The target was an OST-HTH/LOTUS domain-containing protein from Actinomycetes.

Target sequence: MGITEKPDPRRSAAELKQDTGLVTLLRSAVDATSDEDGWAPLAAVGNIILKRRPDFDARNYGYPKLSGLIEATTLFQVDRCSVGAGKPAVVYVLDDRQRTEPGLRAGQ

Starting binder sequence: SAANVRRFVRSALKLARLFPDLRRQLAPTIREYRRRGGRVDEALLDQFEDVMMDFFAPFWPENQ

Here is the predicted structure of the unmutated complex.
């Protein structure tokens, strides 16, 4: 007698980071859409991902939204910015390799 | 906040250079932005926001 279940298909951070194709896809999309500070609007990242891989779907990794998948990789910072009253926040993502330690940006 | 507005407008301007369809949809808004010398009031911000949300609707977090 076995327990039949539909396990949550959510990939762990370690499993996501080992998927080099996913990591490359995410990082290149962020790089293509980032501003000079390295921050990219998530919606533009998603647009580029689908142009490059039309069968991409965050749900295949167990995440209902791209923002959740990106957060789960732990490779990016996510910043949700309120821009206007009554409007949804704009979600920005930053590749953690672009992250500057406090003080380093100002000194260089 | 004012910093968030500047960040958003800068992003929109850069993305207009990357996406020709966005450039077309934002063109009147960018023209007015430039005519005002880069000043952004609430009405102009709303125009930027509305175009950006419409263009990127499939990936806007609240729509998916």
């Amino acid at each position: 007698m076995g327990i039949t279940e539909k396990p949550d298909p959510r990939r762990s951070a370690a499993e996501l980071k080992q998927d080099t194709g996913l990591v490359t896809l995410l990082r290149s999309a962020v790089d293509a859409t980032s501003d000079e500070d390295g921050w990219a609007p998530l919606a533009a990242v998603g647009n580029i991902i689908l142009k490059r891989r039309p069968d991409f779907d965050a749900r295949n990794y167990g995440y209902p939204k791209l923002s959740g998948l990106i957060e789960a990789t732990t490779l990016f910072q996510v910043d949700r910015c309120s821009v206007g009253a009554g409007k949804p926040a704009v979600v920005y993502v930053l590749d953690d390799r672009q992250r500057t330690e406090p003080g380093l940006r100002a000194g260089q | 906040s004012a910093a968030n507005v500047r960040r958003f407008v800068r992003s929109a301007l850069k993305l207009a250079r990357l996406f020709p369809d966005l450039r077309r949809q934002l063109a009147p808004t960018i023209r007015e932005y430039r005519r005002r010398g880069g000043r952004v009031d609430e009405a102009l911000l709303d125009q930027f926001e509305d175009v950006m949300m419409d263009f990127f609707a499939p990936f806007w977090p609240e729509n998916q």

All structures described here, and every gain or loss in binding, were computational estimates rather than measurements.

In the first trial, R7T with F8L was predicted to reduce binding sharply relative to the starting binder. Both positions lay in the binder's first helix, where R7 had formed a salt bridge with target D79 and rested against W39 and Y92, while F8 had covered target V83 and V90. The variant could not be placed reliably on the target. Threonine has neither the charge nor the reach of arginine, and leucine offers less surface than phenylalanine, so either change could have been responsible.

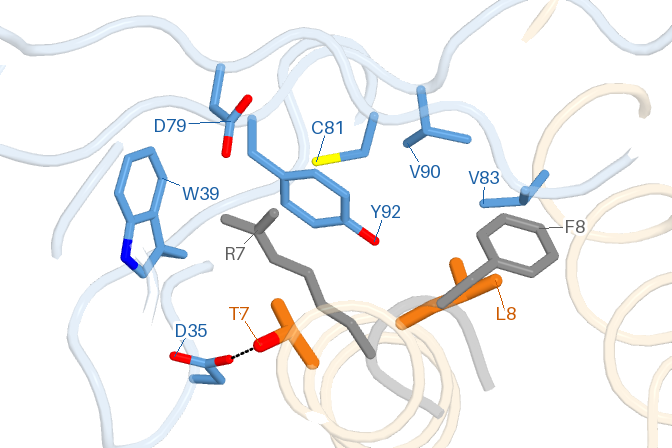
R7T and F8L beside target W39, D79, V83, V90 and Y92, with old side chains gray, new ones orange and target residues blue. Only one of the repeated predictions is pictured each time, with dashes for its possible hydrogen bonds; some don't hold up in repeat predictions, and the text doesn't count them.

The combination of F19A, F56R and P61I was expected to weaken binding. F19, in the loop after the first helix, had leaned on target I48 and K51, whereas alanine only grazed N47. F56, in the third helix, had covered target A43, A44 and N47, but arginine merely brushed N47 and L50. I61, in the C-terminal loop, found a contact with target P88 that proline had lacked, and the binder shifted its position. Losing aromatic cover over the target's helix probably outweighed that gain.

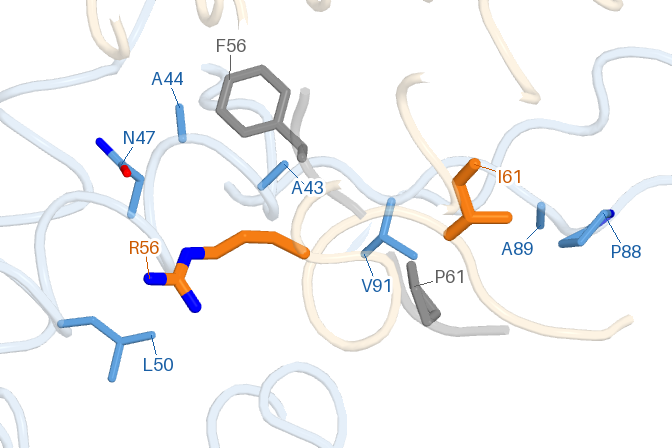
F56R and P61I near target A43, A44, N47, L50 and P88.

Introducing V5A and R7H into the first helix decreased the binder's predicted affinity. Position 5 made only glancing contact with target V83 before and after. H7 still lay against target W39 and Y92 but gave up the salt bridge to D79. Histidine is short and mostly uncharged at neutral pH, which made the missing charge pair the likelier cause, although V5A was not tested separately.

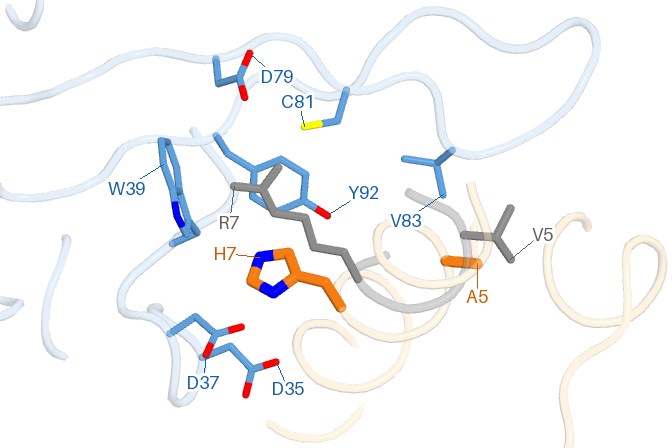
R7H and V5A with target W39, D79, V83 and Y92.

In this binder, L15K with F19M caused a steep fall in predicted binding. L15, in the first helix, had sat against target T33 and A44, near the contact that binder F19 made with target I48 and K51. No dependable complex emerged for the variant. Putting a charge on a largely nonpolar patch may have been costly, as may exchanging a rigid ring for a flexible methionine.

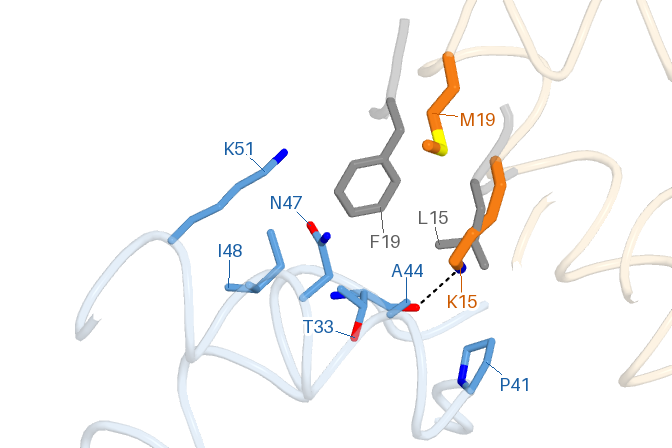
L15K and F19M near target T33, A44, I48 and K51.

Together, Q47R, W60Y and E62G were expected to improve binding. Position 47, in the third helix, had no lasting contact with the target as either residue. In the C-terminal loop, Y60 kept tryptophan's contact with target A43 but not the one with V90, and G62 lost glutamate's faint touch on target K65. Binder K14 also lost its hydrogen bond to the backbone of target S34. These contacts did not explain the gain, and no single change could be credited. All three were carried forward in what became the best design so far.

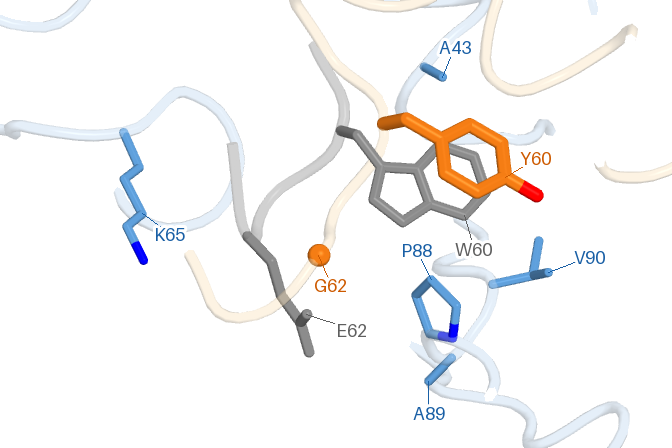
W60Y and E62G beside target A43, K65 and V90.

Introducing R7L and F56M into this new design greatly decreased its predicted affinity, leaving no trustworthy bound arrangement. Leucine could not reproduce the salt bridge from binder R7 to target D79, and methionine lacked the flat face that F56 had laid over target A43, A44 and N47. With separate parts of the interface altered at once, the loss could not be apportioned.

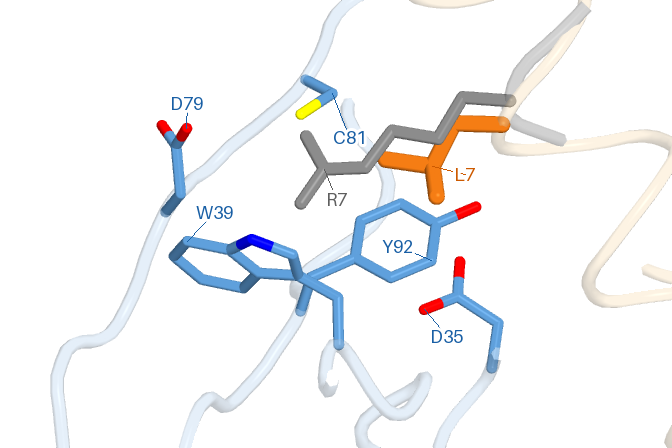
R7L with target W39, D79 and Y92.

The pair F19L and F59D was predicted to reduce binding heavily. F59, in the C-terminal loop, had nestled among target A43, G46, N47, L50 and L66, while aspartate held on to none of them. L19 only skimmed target N47, I48 and K51, where phenylalanine had rested firmly on I48. Binder K14 regained its hydrogen bond to target S34, but this did not compensate. A small, charged side chain seemed a poor match for the mostly nonpolar surface under position 59.

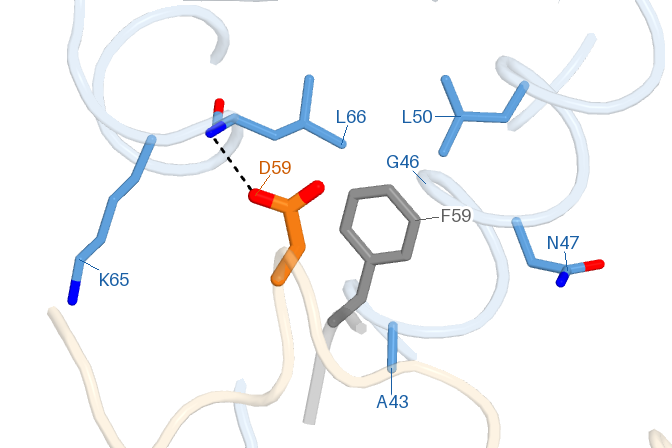
F59D among target A43, G46, N47, L50 and L66.

R7T, L15M and Q64F were expected to weaken binding severely, and the model gave no credible placement for the variant. The changes removed the arginine paired with target D79, swapped the leucine on target T33 and A44 for a more flexible chain, and put a ring at the binder's C-terminus, where glutamine had only brushed target K65. R7T had also been present in the first trial, which cast suspicion on it without isolating it.

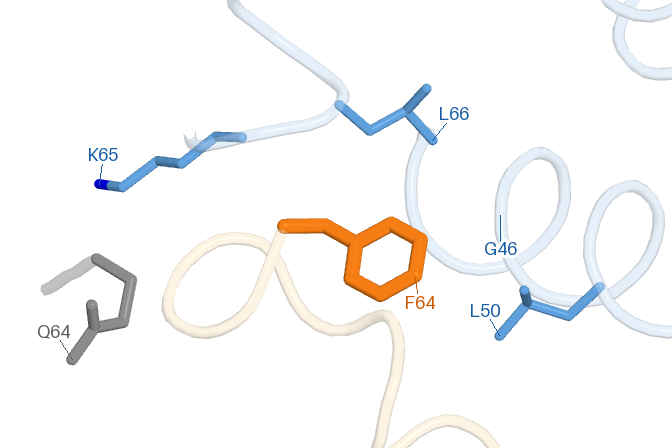
Q64F near target G46, L50, K65 and L66, with the variant laid onto the earlier design's pose.

Introducing R7N and F8W lowered predicted affinity by a wide margin. Again the binding mode was unresolved, so the new contacts were unknown. Asparagine was neutral and probably too short to replace R7 against target D79, W39 and Y92, and tryptophan may have been too bulky for the site that F8 occupied on target V83 and V90.

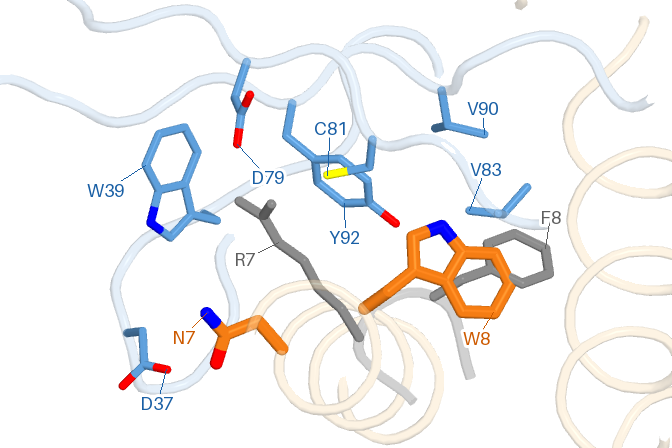
R7N and F8W beside target W39, D79, V83, V90 and Y92.

In this binder, F19I with Y60A strongly reduced predicted binding. I19 lost the contact with target I48 and only grazed N47 and K51, while A60 scarcely reached target A43, on which tyrosine had rested. Both replacements were hydrophobic, suggesting that these loop positions needed the size and reach of a ring as well as nonpolar character, though their separate effects were unknown.

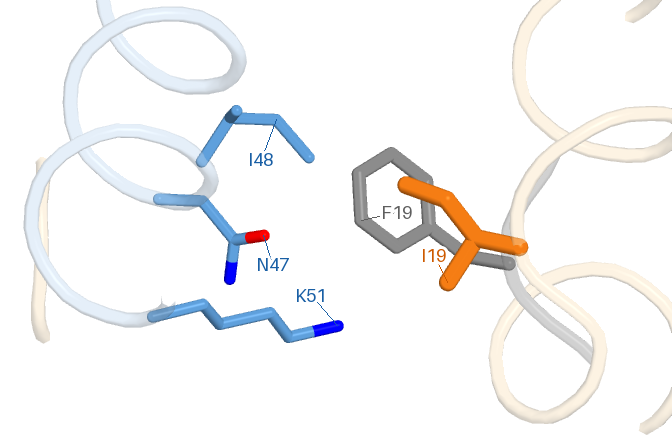
F19I with target N47, I48 and K51.

R7Q with F59W was expected to leave binding much weaker. W59 retained the contacts of phenylalanine with target A43, G46, N47, L50 and L66 and added a hydrogen bond to the G46 backbone. Q7 stayed against target Y92 but lost W39 and the salt bridge to D79, and binder K14 slipped off target S34. Since the larger ring appeared to fit, the neutral residue at position 7 was the more plausible source of the loss.

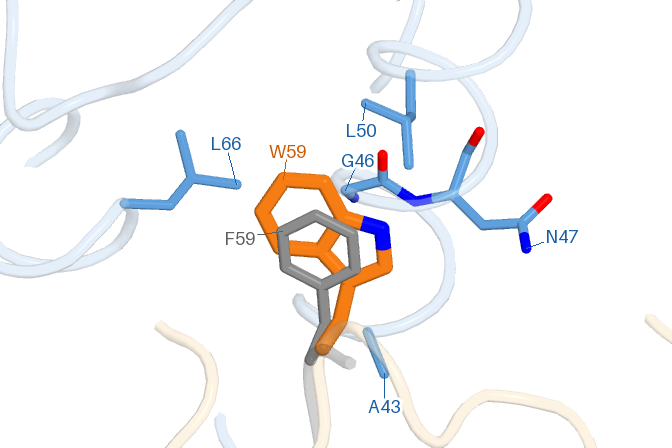
F59W among target A43, G46, N47, L50 and L66.

Introducing N4Y, L26F and Q64D decreased the binder's predicted affinity. Near the start of the first helix, Y4 kept the contact with target C81 and added V83, but lost asparagine's hydrogen bond to the S82 backbone. Position 26, in the second helix, remained away from the target. D64 settled against target K65 and hydrogen-bonded to S67, and binder D50 gained a salt bridge to target K87. The contacts offered no clear explanation, although the lost hydrogen bond or a strain on the binder's fold from F26 may have mattered.

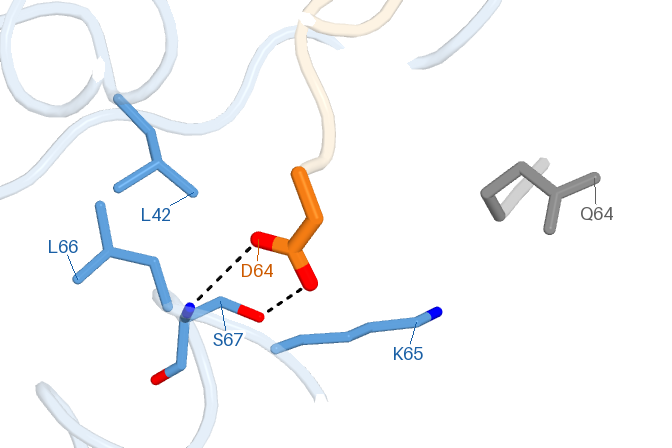
Q64D beside target K65 and S67, with the old binder laid onto the new pose.

The set S11T, F19Q and M52Y was predicted to reduce binding. In the first helix, T11 made firmer contact with target P41 than serine had, and in the third, Y52 reached target A43, which methionine had not engaged. Polar Q19, however, let go of target I48 and only brushed N47 and K51. The binder moved on the target, with M53 gaining target V90 while K14, L15 and E49 lost interactions with target S34, T33 and K87, respectively. Removing the ring at position 19 may have contributed to that shift.

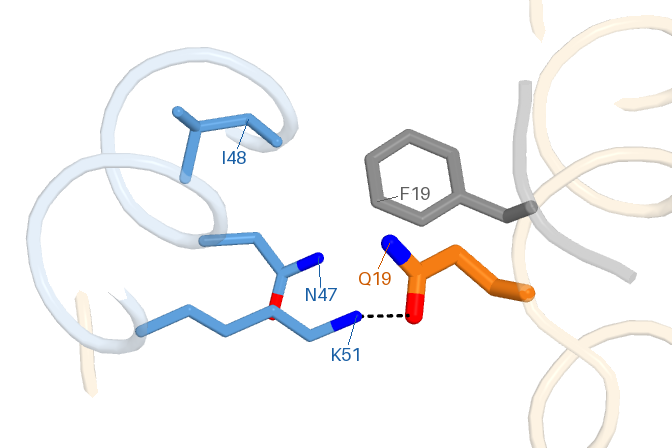
F19Q with target N47, I48 and K51.

S11Y together with M53F was expected to weaken binding. Where serine had lightly touched target P41 and Y92, Y11 spread across D35, W39, P41 and Y92 and hydrogen-bonded to the W39 backbone. F53, in the third helix, lay against target P88 just as methionine had, while binder L15 lost target T33. The added bulk may have disturbed the seating of the helices, but the contacts alone did not account for the result.

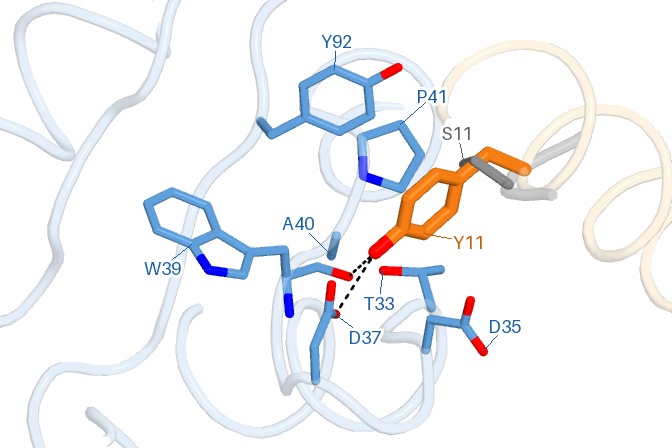
S11Y among target D35, W39, P41 and Y92.

Introducing R7K, F19R and F59M decreased predicted affinity drastically, and no reliable complex was obtained. Lysine preserved the positive charge facing target D79, though without the flat guanidinium group that suits both a carboxylate and neighboring rings such as W39 and Y92. The other changes removed the phenylalanines over target I48 and the L50 and L66 patch, so this trial could not show whether lysine alone would serve.

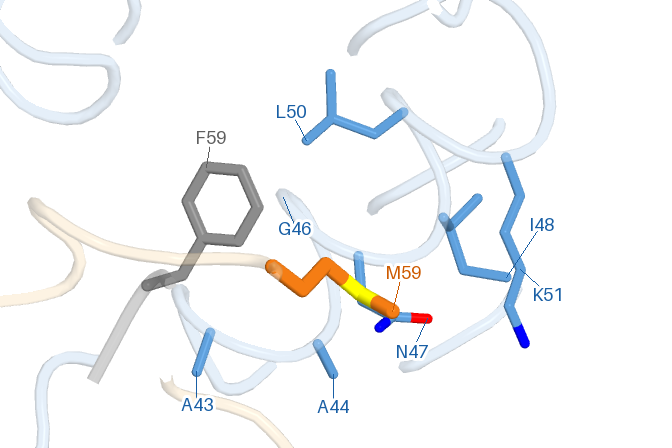
F59M near target A43, G46, N47 and L50, with the variant laid onto the earlier design's pose.

In this binder, S11R, K14E and L18E brought a large drop in predicted binding, with no convincing docked structure. All lay along the first helix, where S11 had been close to target P41 and Y92, K14 had rested on target S34 and D35, and L18 had grazed target A32 and T33. The new glutamates may have been repelled by the target's acidic loop around D35 and E36, and arginine may have crowded position 11.

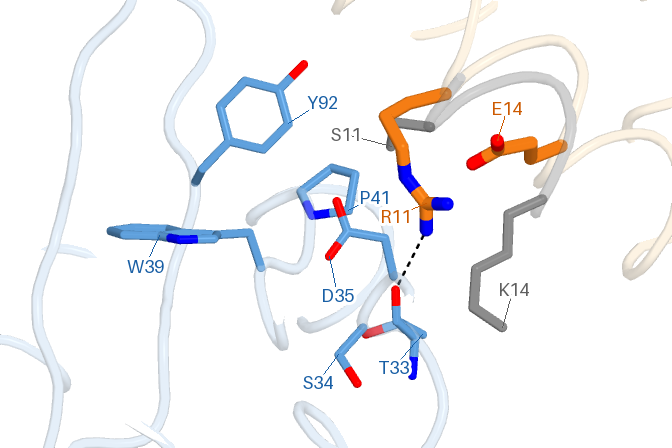
S11R and K14E beside target S34, D35, P41 and Y92.

S11T with E49L was expected to improve binding. T11 sat snugly against target P41 and Y92, which serine had hardly reached. In the third helix, L49 gave up glutamate's salt bridge to target K87 but stayed against that residue and added V83, while binder E42 formed its own salt bridge to K87. Binder L15 gained target P41 and lost T33, and binder R7 and K14 lost their contacts with target W39 and S34. The gain plausibly came from closer nonpolar fit, with K87 still paired to an acid. Neither change was isolated, and S11T had earlier appeared in a weaker combination. Both were kept, making this the best design so far.

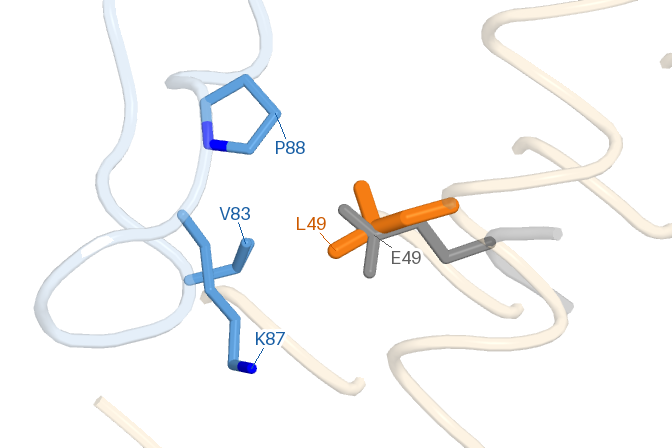
E49L with target V83, K87 and P88.

Introducing R7N, E42V and L49S into that design sharply decreased its predicted affinity, and its position on the target became uncertain. The changes removed the side chains that formed salt bridges with target D79 and K87, along with the leucine covering target V83. Any of these losses could have loosened the hold on the target's strands and adjoining loop.

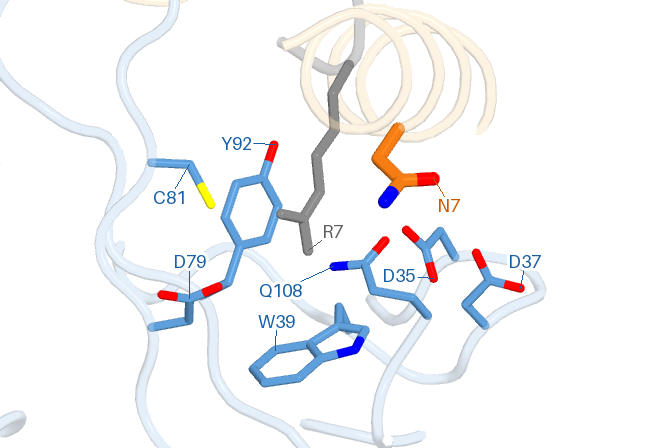
R7N near target W39, D79 and Y92.

F56Y with Q64R was predicted to reduce binding markedly. Y56 kept target A43 but lost A44 and N47, perhaps because the added hydroxyl fitted poorly against the helix. In the best design so far, Q64 had lain against target L42 and V91, with a backbone hydrogen bond to K65. Arginine lost these and only skimmed target R59 and P64, possibly deflected by the nearby positive charges. Binder L15 also lost target P41, and the cost could not be assigned to either change alone.

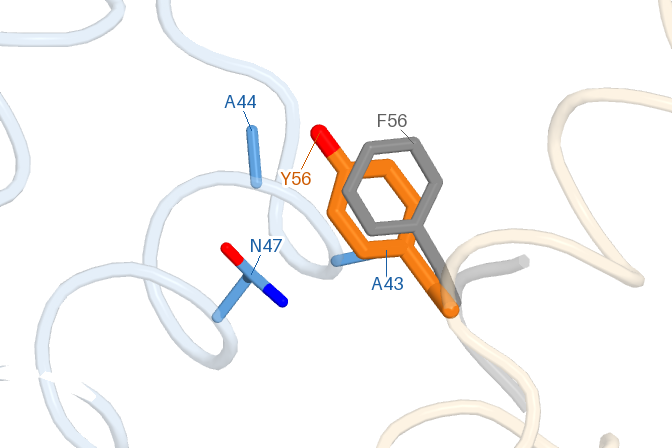
F56Y with target A43, A44 and N47.

The best design overall came from the seventeenth trial and carried S11T, Q47R, E49L, W60Y and E62G. It was predicted to bind far better than the starting binder, with a confidently modelled interface.

Final binder sequence: SAANVRRFVRTALKLARLFPDLRRQLAPTIREYRRRGGRVDEALLDRFLDVMMDFFAPFYPGNQ

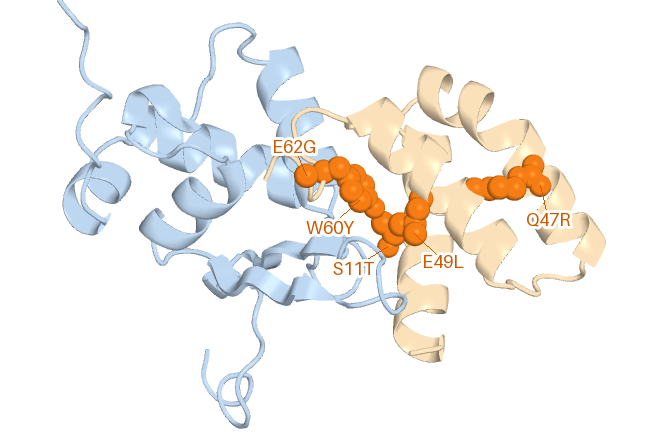
The final complex, with the target pale blue, the binder pale orange and side chains that differ from the start shown as orange spheres.

The predictions favored a binder that combined broad hydrophobic cover with well-placed charges, although every trial changed several residues and the individual preferences remained inferences. On the first helix, they favored arginine at position 7 against target D79 and Y92, since every variant that replaced it fared worse. Around it, N4 hydrogen-bonded to target S82, F8 covered V90, a compact T11 fitted against P41 and Y92, K14 reached the S34 backbone, and L15 lay on P41 and A44.

Over the target's helix from A43 to K51, the predictions favored phenylalanine at binder positions 19 and 56 and aromatic rings at 59 and 60. Along the target loop from V83 to P88, they favored nonpolar side chains such as binder L45, L49 and M53, with the acidic E42 and D46 paired to target K87. Designs fared worse when they shrank the aromatic residues or made them polar, put charges at binder positions 15, 19, 56 or 59, placed acids near target D35, or enlarged position 11 beyond threonine. Extra contacts alone were no guarantee of better predicted binding.